Biochemist: The target is a GLPGLI family protein from Sphingobacterium.

Target sequence: MERIFSLVLLFLFSLPSFSQNPTFKIDYKYLVDEAILQQNNKQVDESQLSFITAIIQSLAFQEEGKPILQVWVNKHFVRAETSLFSNPYELNNKIDQLTFIVYPETKEYYKTDGLNDKLLDLGDSIKLASELPIKFVDGQEKKIAGYTCKLAKIIVNEDHTATIYIWYTEDLPQVYWGEYAYLKNIPGAALEISTSGIGIQAYQIKPDGDVNLFKLPSDFSEIKALN

Starting minibinder: MTLEELQQNVLDALDAVFDEYSGDPEASETLKRLYREAVEEMEDIDEKADENGIELTPEGFQGEMHNFAARLLLKVPAQ

A model of the two together, with the target as the first chain:
């Protein structure tokens, strides 16, 4: 009795530190909600919406079990790549606010100032999505990939017909990459981002503890940005 | 599906939209501009792959064109 109890107690104290900076892998799929698309067809220029819908429907081939985007994240870093287009990949150091575009096949990389943020054409001006106010919506919850998410919105135009909907969880570290640099303003991991029923949604989230994914390889050379 | 088949599916779908609106001069002018933007995007995707020395896959092309469509949805004017 005493020896078994002592071993269990020692085992509990010898467990790995829970203060580790765990890394999560988030797999995203395309989100297409045709009911919402049909609703918007009644509210916006029908010819333009028909054009956009034709692109989306002609691309409605998603190989099952393959993510269109994979993101690795912990408290300090984000790595983003398509699983099918993994050269280049983007590496974000959240602490130092540094972004790298990394080319594994040529062993090259460059540093960027984040100009890949989503550009919004407002007719008489072009703005970065990260410059627009975020509205956090109380009382809205949605479960995505096993996480309870809250709602945020970026309202692009005055009549609110162009709105980015962001479902996020504070239970995961903040993610941002590429055209989603505006997610720097979201407190946690965005698991669904959409406009008019079109976007991306996380479908699988699991621990993936290889922190070397966030390091620039020592044999890579810095280059100037390609045009 | 091959990359070429997927690219042709996109072009065929856009041609069908042009045919649908061929009797509407205002819509036709707007669709002509959007068609140019779509063709330019498809060319930019190919060019990016070539510049990086990588093979563009059907799924990579699909992802880039989905992103393009999402960008266009944010520009569609309110009615």
């Amino acid at each position: 009795m005493e020896r078994i109890f002592s071993l269990v107690l020692l085992f509990l104290f010898s467990l790995p530190s829970f203060s580790q900076n765990p890394t999560f892998k988030i797999d995203y799929k395309y989100l297409v909600d045709e009911a919402i698309l049909q609703q918007n067809n009644k509210q916006v220029d029908e010819s333009q919406l028909s054009f956009i819908t034709a692109i989306i429907q002609s691309l409605a081939f998603q190989e099952e079990g393959k993510p269109i985007l994979q993101v690795w994240v912990n408290k300090h870093f984000v790595r983003a790549e398509t699983s099918l287009f993994s050269n280049p990949y983007e590496l974000n150091n959240k602490i130092d606010q540094l972004t790298f575009i990394v080319y594994p096949e040529t062993k090259e990389y460059y540093k960027t100032d984040g100009l890949n943020d989503k550009l919004l054409d407002l007719g008489d001006s072009i703005k970065l999505a990260s410059e627009l106010p975020i509205k956090f919506v109380d009382g809205q919850e949605k479960k995505i990939a096993g996480y309870t998410c809250k709602l945020a919105k970026i309202i692009v135009n005055e009549d609110h017909t162009a709105t980015i909907y962001i479902w996020y969880t504070e239970d995961l570290p903040q993610v941002y990459w590429g055209e989603y640099a505006y997610l720097k303003n979201i407190p946690g991991a965005a698991l669904e981002i959409s406009t008019s029923g079109i976007g991306i949604q996380a479908y699988q989230i699991k621990p993936d503890g290889d922190v070397n994914l966030f390091k620039l390889p020592s044999d890579f050379s810095e280059i100037k940005a390609l045009n | 599906m091959t990359l070429e088949e997927l690219q042709q599916n996109v072009l065929d779908a856009l041609d069908a939209v042009f045919d649908e609106y061929s009797g509407d001069p205002e819509a036709s002018e707007t669709l002509k501009r959007l068609y140019r933007e779509a063709v330019e995007e498809m060319e930019d995707i190919d060019e990016k792959a070539d510049e990086n020395g990588i093979e563009l896959t059907p799924e990579g092309f699909q992802g880039e064109m989905h992103n393009f469509a999402a960008r266009l949805l944010l520009k569609v004017p309110a009615q």

Structural biologist: Every structure and binding outcome here is a computed prediction, with nothing measured experimentally.

Biochemist: The first trial makes I54Q and A78L. Binder loop residue I54 rests on target F85, and A78, in helix 3, on target T161. How would this variant fare against the starting design?

Structural biologist: It is predicted to be about on par, so the start remains the incumbent. Q54 keeps target F85 and adds N87, while L78 only grazes target D159. A small gain may offset a small loss.

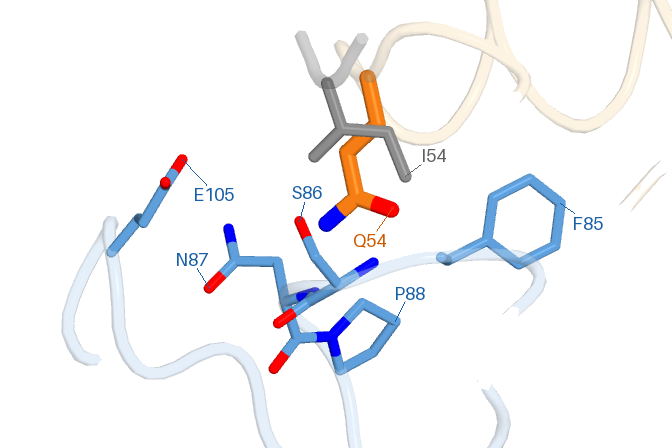
I54Q beside target F85 and N87, with the old side chain gray, the new one orange and target residues blue. Dashes in these pictures mark polar contacts in a single prediction; the text goes by what most predictions agree on, which may be fewer bonds.

Biochemist: Next come A27I and L73I. Binder A27, in helix 2, brushes target S47, and L73, in helix 3, lies against target I52 and I198. Is binding tighter or looser?

Structural biologist: Looser, in the prediction. I27 still just brushes target S47, and I73 adds target T195 and S196, but binder Y21 loses its hydrogen bond to target S50. That loss may matter, as may putting β-branched side chains in helices.

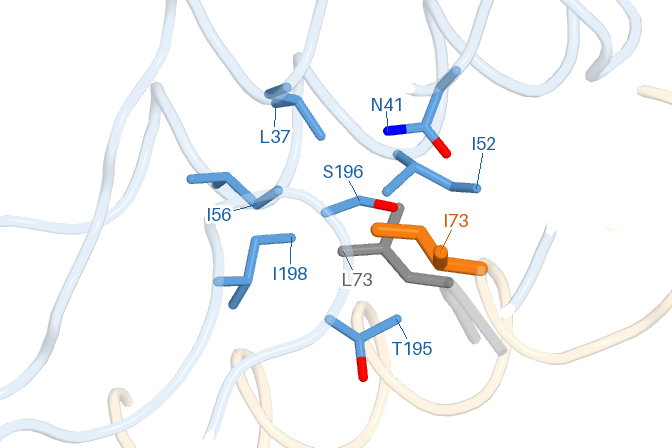
L73I among target I52, T195, S196 and I198.

Biochemist: Take L34F with N67D. Binder L34, in helix 2, meets target Q48 and F51, while N67, in helix 3, skims target E179 and Y180. Should this bind worse?

Structural biologist: No, it is predicted to bind better, and becomes the incumbent. F34 keeps both partners, placing an aromatic ring against target F51. D67 forms a salt bridge with target K118, despite the like charge of E179 nearby, and binder K75 forms another with target D121. Either the ring or the charge pairing could explain the gain.

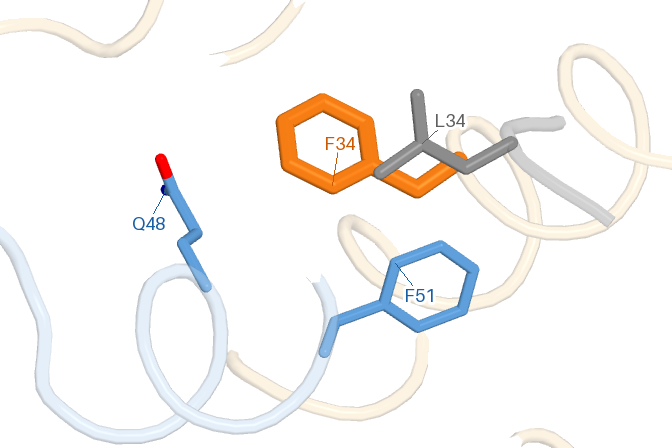
L34F beside target Q48 and F51.

Biochemist: Binder P77, late in helix 3, has only glancing contact with target Q43, V44 and Q48. Is binding lower or higher after P77F?

Structural biologist: Predicted binding is higher, and this single substitution is carried forward. F77 nestles against target N40, V44, T161, A162 and S196, and its backbone hydrogen-bonds to target N157 and T161. Removing proline frees a backbone NH and probably lets the helix end settle, while the ring fills available space.

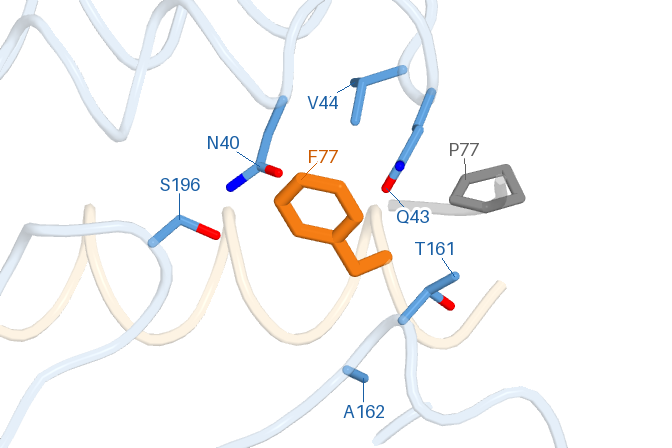
P77F near target N40, V44, T161 and S196, with the old binder laid onto the new pose.

Biochemist: Binder L31, in helix 2, contacts target S47 and F51, and A69, in helix 3, target I55 and I56. How would L31N with A69P fare?

Structural biologist: Likely far worse than the incumbent. The modelled binder shifts, N31 retains only target F51, and P69 meets target I56 and L59. A mid-helix proline plausibly distorts helix 3, and asparagine is a poor partner for a hydrophobic surface.

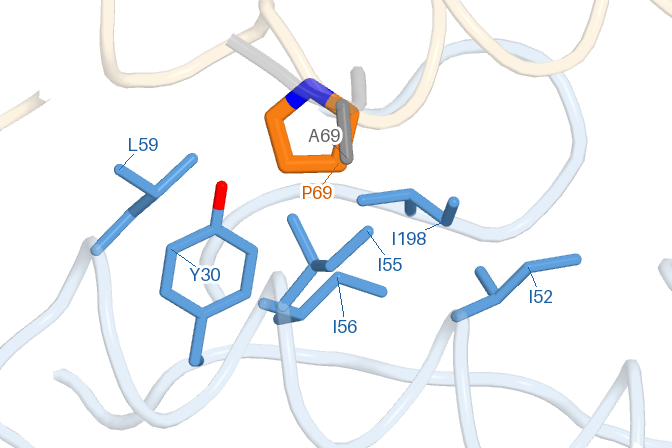
A69P near target I55, I56 and L59.

Biochemist: Now E59L and A78Y, at opposite ends of helix 3. Binder E59 grazes target Y30, S83 and L84, and A78 now sits on target L122. Tighter or looser?

Structural biologist: Much looser, by the prediction. L59 makes only faint contacts around target K66, and Y78 adds target N157. Binder H66 loses its hydrogen bond to the target G199 backbone, and binder L74 leaves target L120. Either substitution may unseat the helix.

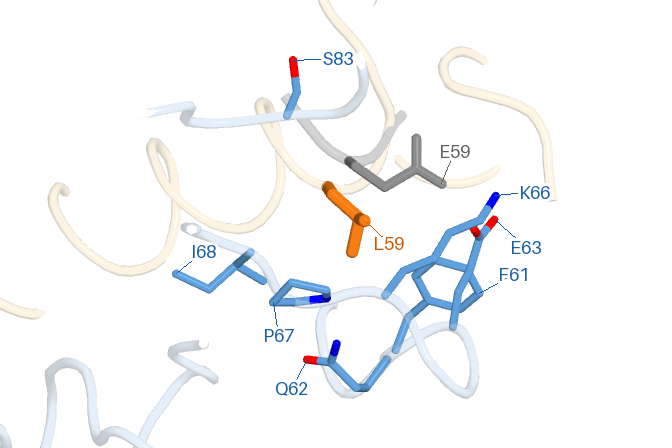
E59L near target Q62, K66, P67 and I68.

Biochemist: Another trial combines E59L, L72I and F77L. Binder E59 has those same light contacts, L72 in helix 3 lies on target F51 and I52, and F77 sits between target V44 and A162. Should binding be worse?

Structural biologist: Yes, it is predicted to be far worse. The binder shifts, bringing L59 against target A80 and W177. I72 has no stable partner, and L77 touches only target I52, without the backbone hydrogen bonds. Helix 3 seems to lose its anchoring. E59L recurs here, but never alone, so its share is uncertain.

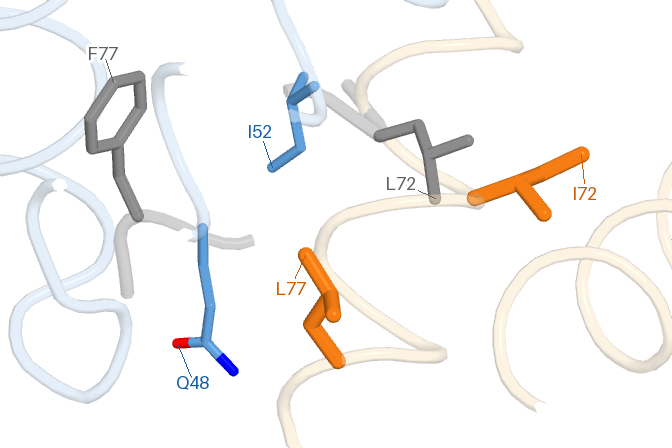
F77L and L72I near target Q48 and I52, with the old binder laid onto the new pose.

Biochemist: Binder loop residue L56 brushes target L84, and E64, in helix 3, brushes target L84 and F85. Is binding lower or higher after L56F and E64D?

Structural biologist: Predicted binding is far lower, and the binder cannot be placed reliably. Such light contacts don't explain that. Aspartate's weak helix preference or a bulkier loop residue might disturb the binder's own fold.

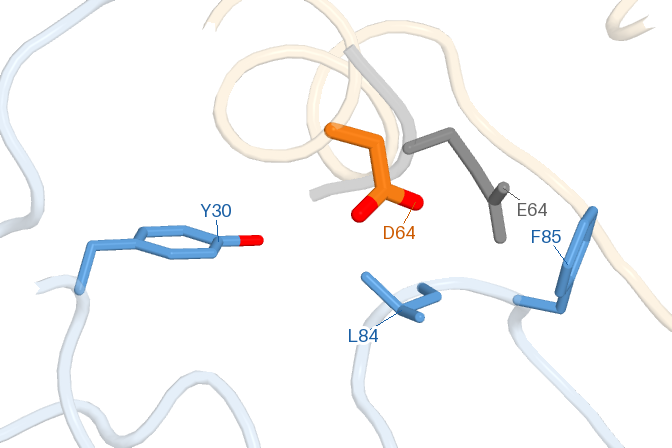
E64D near target Y30, L84 and F85, with the variant laid onto the earlier design's pose.

Biochemist: Binder E51, in helix 2, just reaches target N227, and A78 rests on target L122. How would the binder fare with E51L and A78M?

Structural biologist: Likely worse. L51 finds no lasting partner. M78 spreads onto target V156, N157 and A162, but binder L74 loses V156, so methionine may be displacing a neighbour's contact.

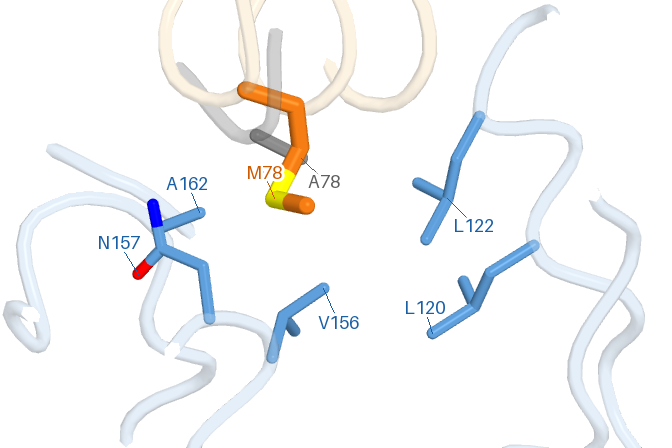
A78M among target L122, V156, N157 and A162.

Biochemist: Consider A27Q, G60V, G63S and M65Y. Binder A27 skims target S47. In helix 3, the backbones of G60 and G63 hydrogen-bond to target S83 and Y30 respectively, and M65 contacts target L59. Tighter or looser?

Structural biologist: The prediction is looser. Q27 hydrogen-bonds to target D45, Y65 adds target I55, and S63 keeps its bond. V60 still touches target S83 but loses the backbone bond. Glycine may allow a closer approach there, though that substitution isn't isolated.

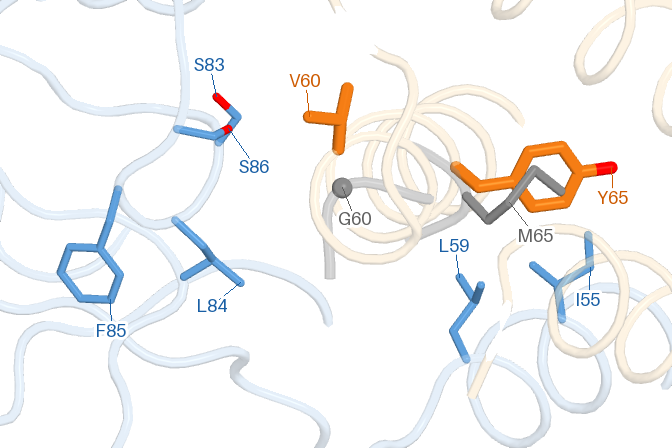
M65Y and G60V near target I55, L59 and S83.

Biochemist: Then A13H, N52Q, V76I and F77Q. Binder A13, in helix 1, grazes target A54 and S58, and N52 grazes target Y103 and L226. V76 meets target V44 and Q48, while F77 has its packing and backbone bonds around target T161. Should this bind worse?

Structural biologist: No, it should bind better according to the model, and all four are kept. H13 lies against target A54, Q57 and S58, I76 adds target I52, and Q52 has no regular contact. Q77 preserves the backbone bonds and adds hydrogen bonds to target N41 and S196. The polar rim there plausibly suits an amide, although the credit can't be divided.

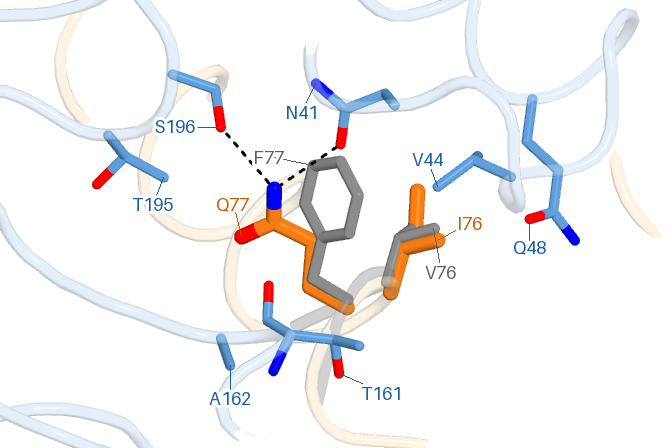
F77Q and V76I near target N41, V44, Q48 and S196.

Biochemist: Binder F34 contacts target Q48 and F51, and L74, in helix 3, sits among target L120, V156, A162, I164 and T195. Is binding lower or higher after F34W and L74F?

Structural biologist: Far lower, as predicted by the model. W34 adds target I52 and F74 adds target T163, but binder H66 loses target I198 and its G199 bond, and binder A69 leaves target I56. The larger rings may prop helix 3 away from the surface.

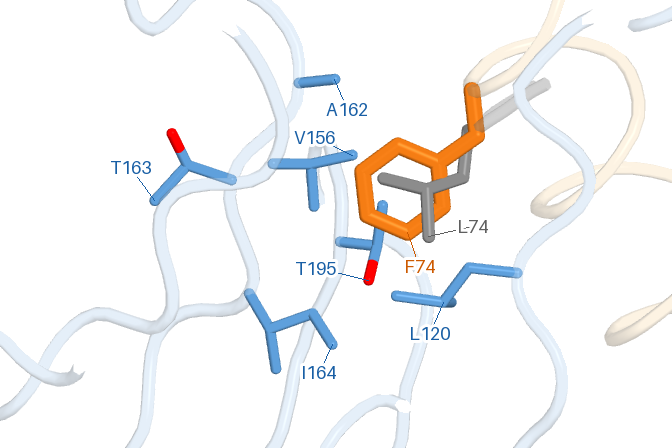
L74F among target L120, V156, I164 and T195.

Biochemist: How would Y21T, Y35I, Q62W and H66Y fare? Binder Y21, in helix 1, lies on target E46 and S47 and hydrogen-bonds to S50, and Y35 touches target F51. Binder Q62 contacts target L59 and bonds to its backbone, while H66 meets target Y30, I198 and G199.

Structural biologist: Likely worse. W62 and Y66 keep their backbone partners and cover more of the target, including Y30, and I35 keeps target F51. But T21 only grazes target S47, and binder V17 loses target F51. A loosened helix 1 may outweigh the gains.

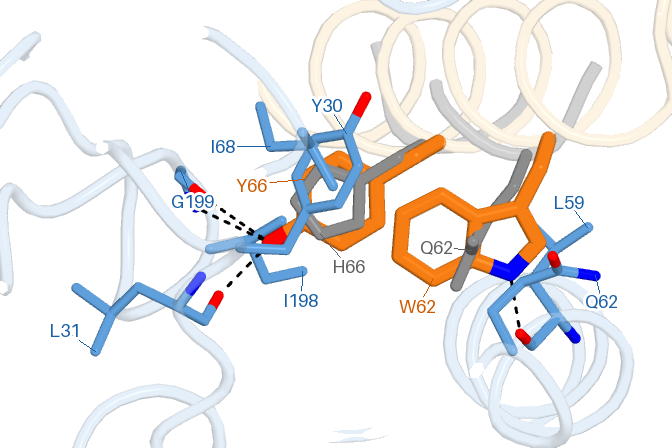
H66Y and Q62W near target Y30, L59 and G199.

Biochemist: Next are L6A and F34Y. Binder L6, early in helix 1, touches target L59, and F34 target Q48 and F51. Tighter or looser?

Structural biologist: Neither; predicted binding is about the same, so the incumbent stays. A6 loses steady contact, while Y34 keeps its packing and hydrogen-bonds to target Q48. The two changes may cancel, or both may be minor.

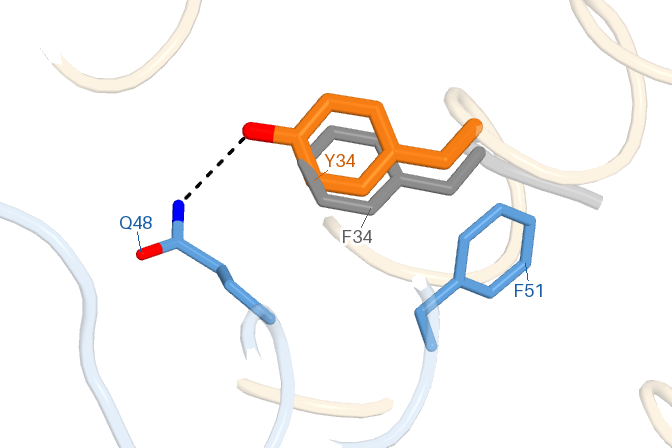
F34Y beside target Q48 and F51.

Biochemist: Take N9S, Y21F, T30L and A38R. Binder N9 hydrogen-bonds to the target S58 backbone, and Y21 to target S50. In helix 2, T30 touches target Q48, and A38 skims target F51. Should binding be worse?

Structural biologist: Yes, far worse in the prediction, with no trustworthy placement and so no contacts to read. Phenylalanine lacks tyrosine's hydroxyl, serine has less reach than asparagine, and arginine puts bulk and charge near target F51. Any of these could contribute.

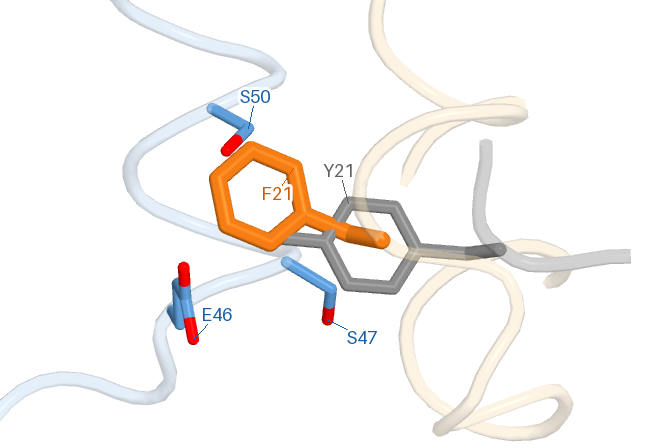
Y21F near target E46, S47 and S50, with the variant laid onto the earlier design's pose.

Biochemist: Binder P25, in helix 2, has no stable target contact. Q62 touches and hydrogen-bonds to target L59, and A70, in helix 3, meets target I198. Is binding lower or higher after P25E, Q62F and A70I?

Structural biologist: Predicted binding is higher, so all three are kept. F62 lies against target Y30, L59 and F61, I70 stays on target I198, and E25 remains off the interface. Added hydrophobic burial probably outweighs the hydrogen bonds lost by binder positions 62 and 66, though no substitution is isolated.

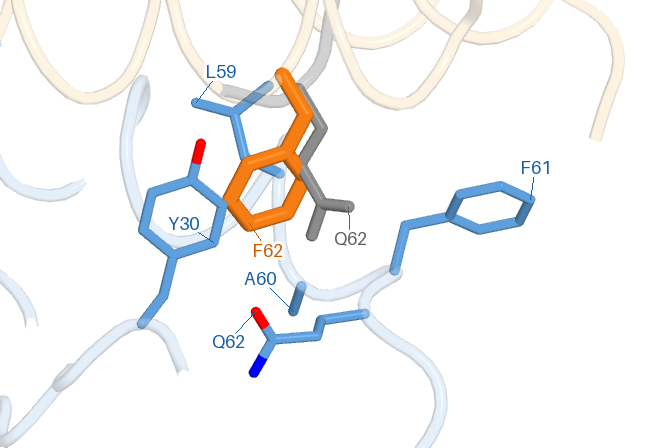
Q62F beside target Y30, L59 and F61.

Biochemist: Which design is best overall?

Structural biologist: That one, which has a confidently modelled interface and is predicted to bind far better than the start. It carries A13H, P25E, L34F, N52Q, Q62F, N67D, A70I, V76I and P77Q.

Final sequence: MTLEELQQNVLDHLDAVFDEYSGDEEASETLKRFYREAVEEMEDIDEKADEQGIELTPEGFFGEMHDFAIRLLLKIQAQ

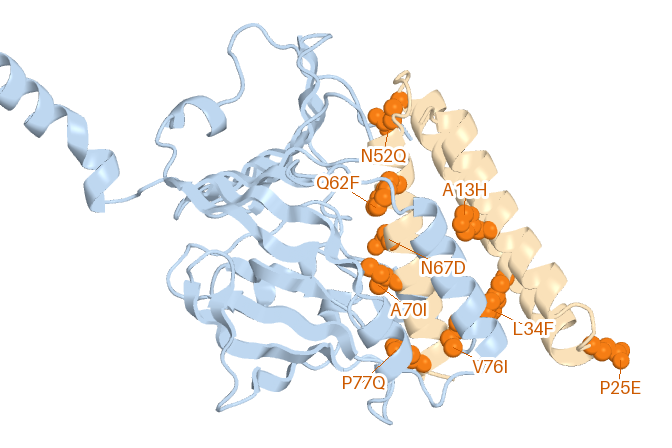
The whole final complex, with the target pale blue, the binder pale orange and side chains that differ from the start as orange spheres.

Biochemist: What does this target want from a binder?

Structural biologist: The predictions favor hydrophobic cover for target F51, I52, I55 and L59, supplied by binder L31, F34, F62, M65, F68, L72, L73 and I76. Phenylalanine suits binder position 62, phenylalanine or tyrosine suits 34, and leucine at 74 fits against target I164 and T195.

Around that core, they favor polar partners: binder N9 for target S58, Y21 for target S50, D67 for target K118, and Q77 for target N41 and S196. The one isolated gain comes from replacing proline 77 with phenylalanine, and glutamine keeps the resulting backbone bond to target T161.

Most substitutions come in groups, so the cautions are tentative. The predictions disfavor proline within helix 3, leucine at 59, larger rings at 34 and 74 together, extra bulk at 78, and giving up G60 or Y21. Added contacts seem to help only while the existing interface stays seated.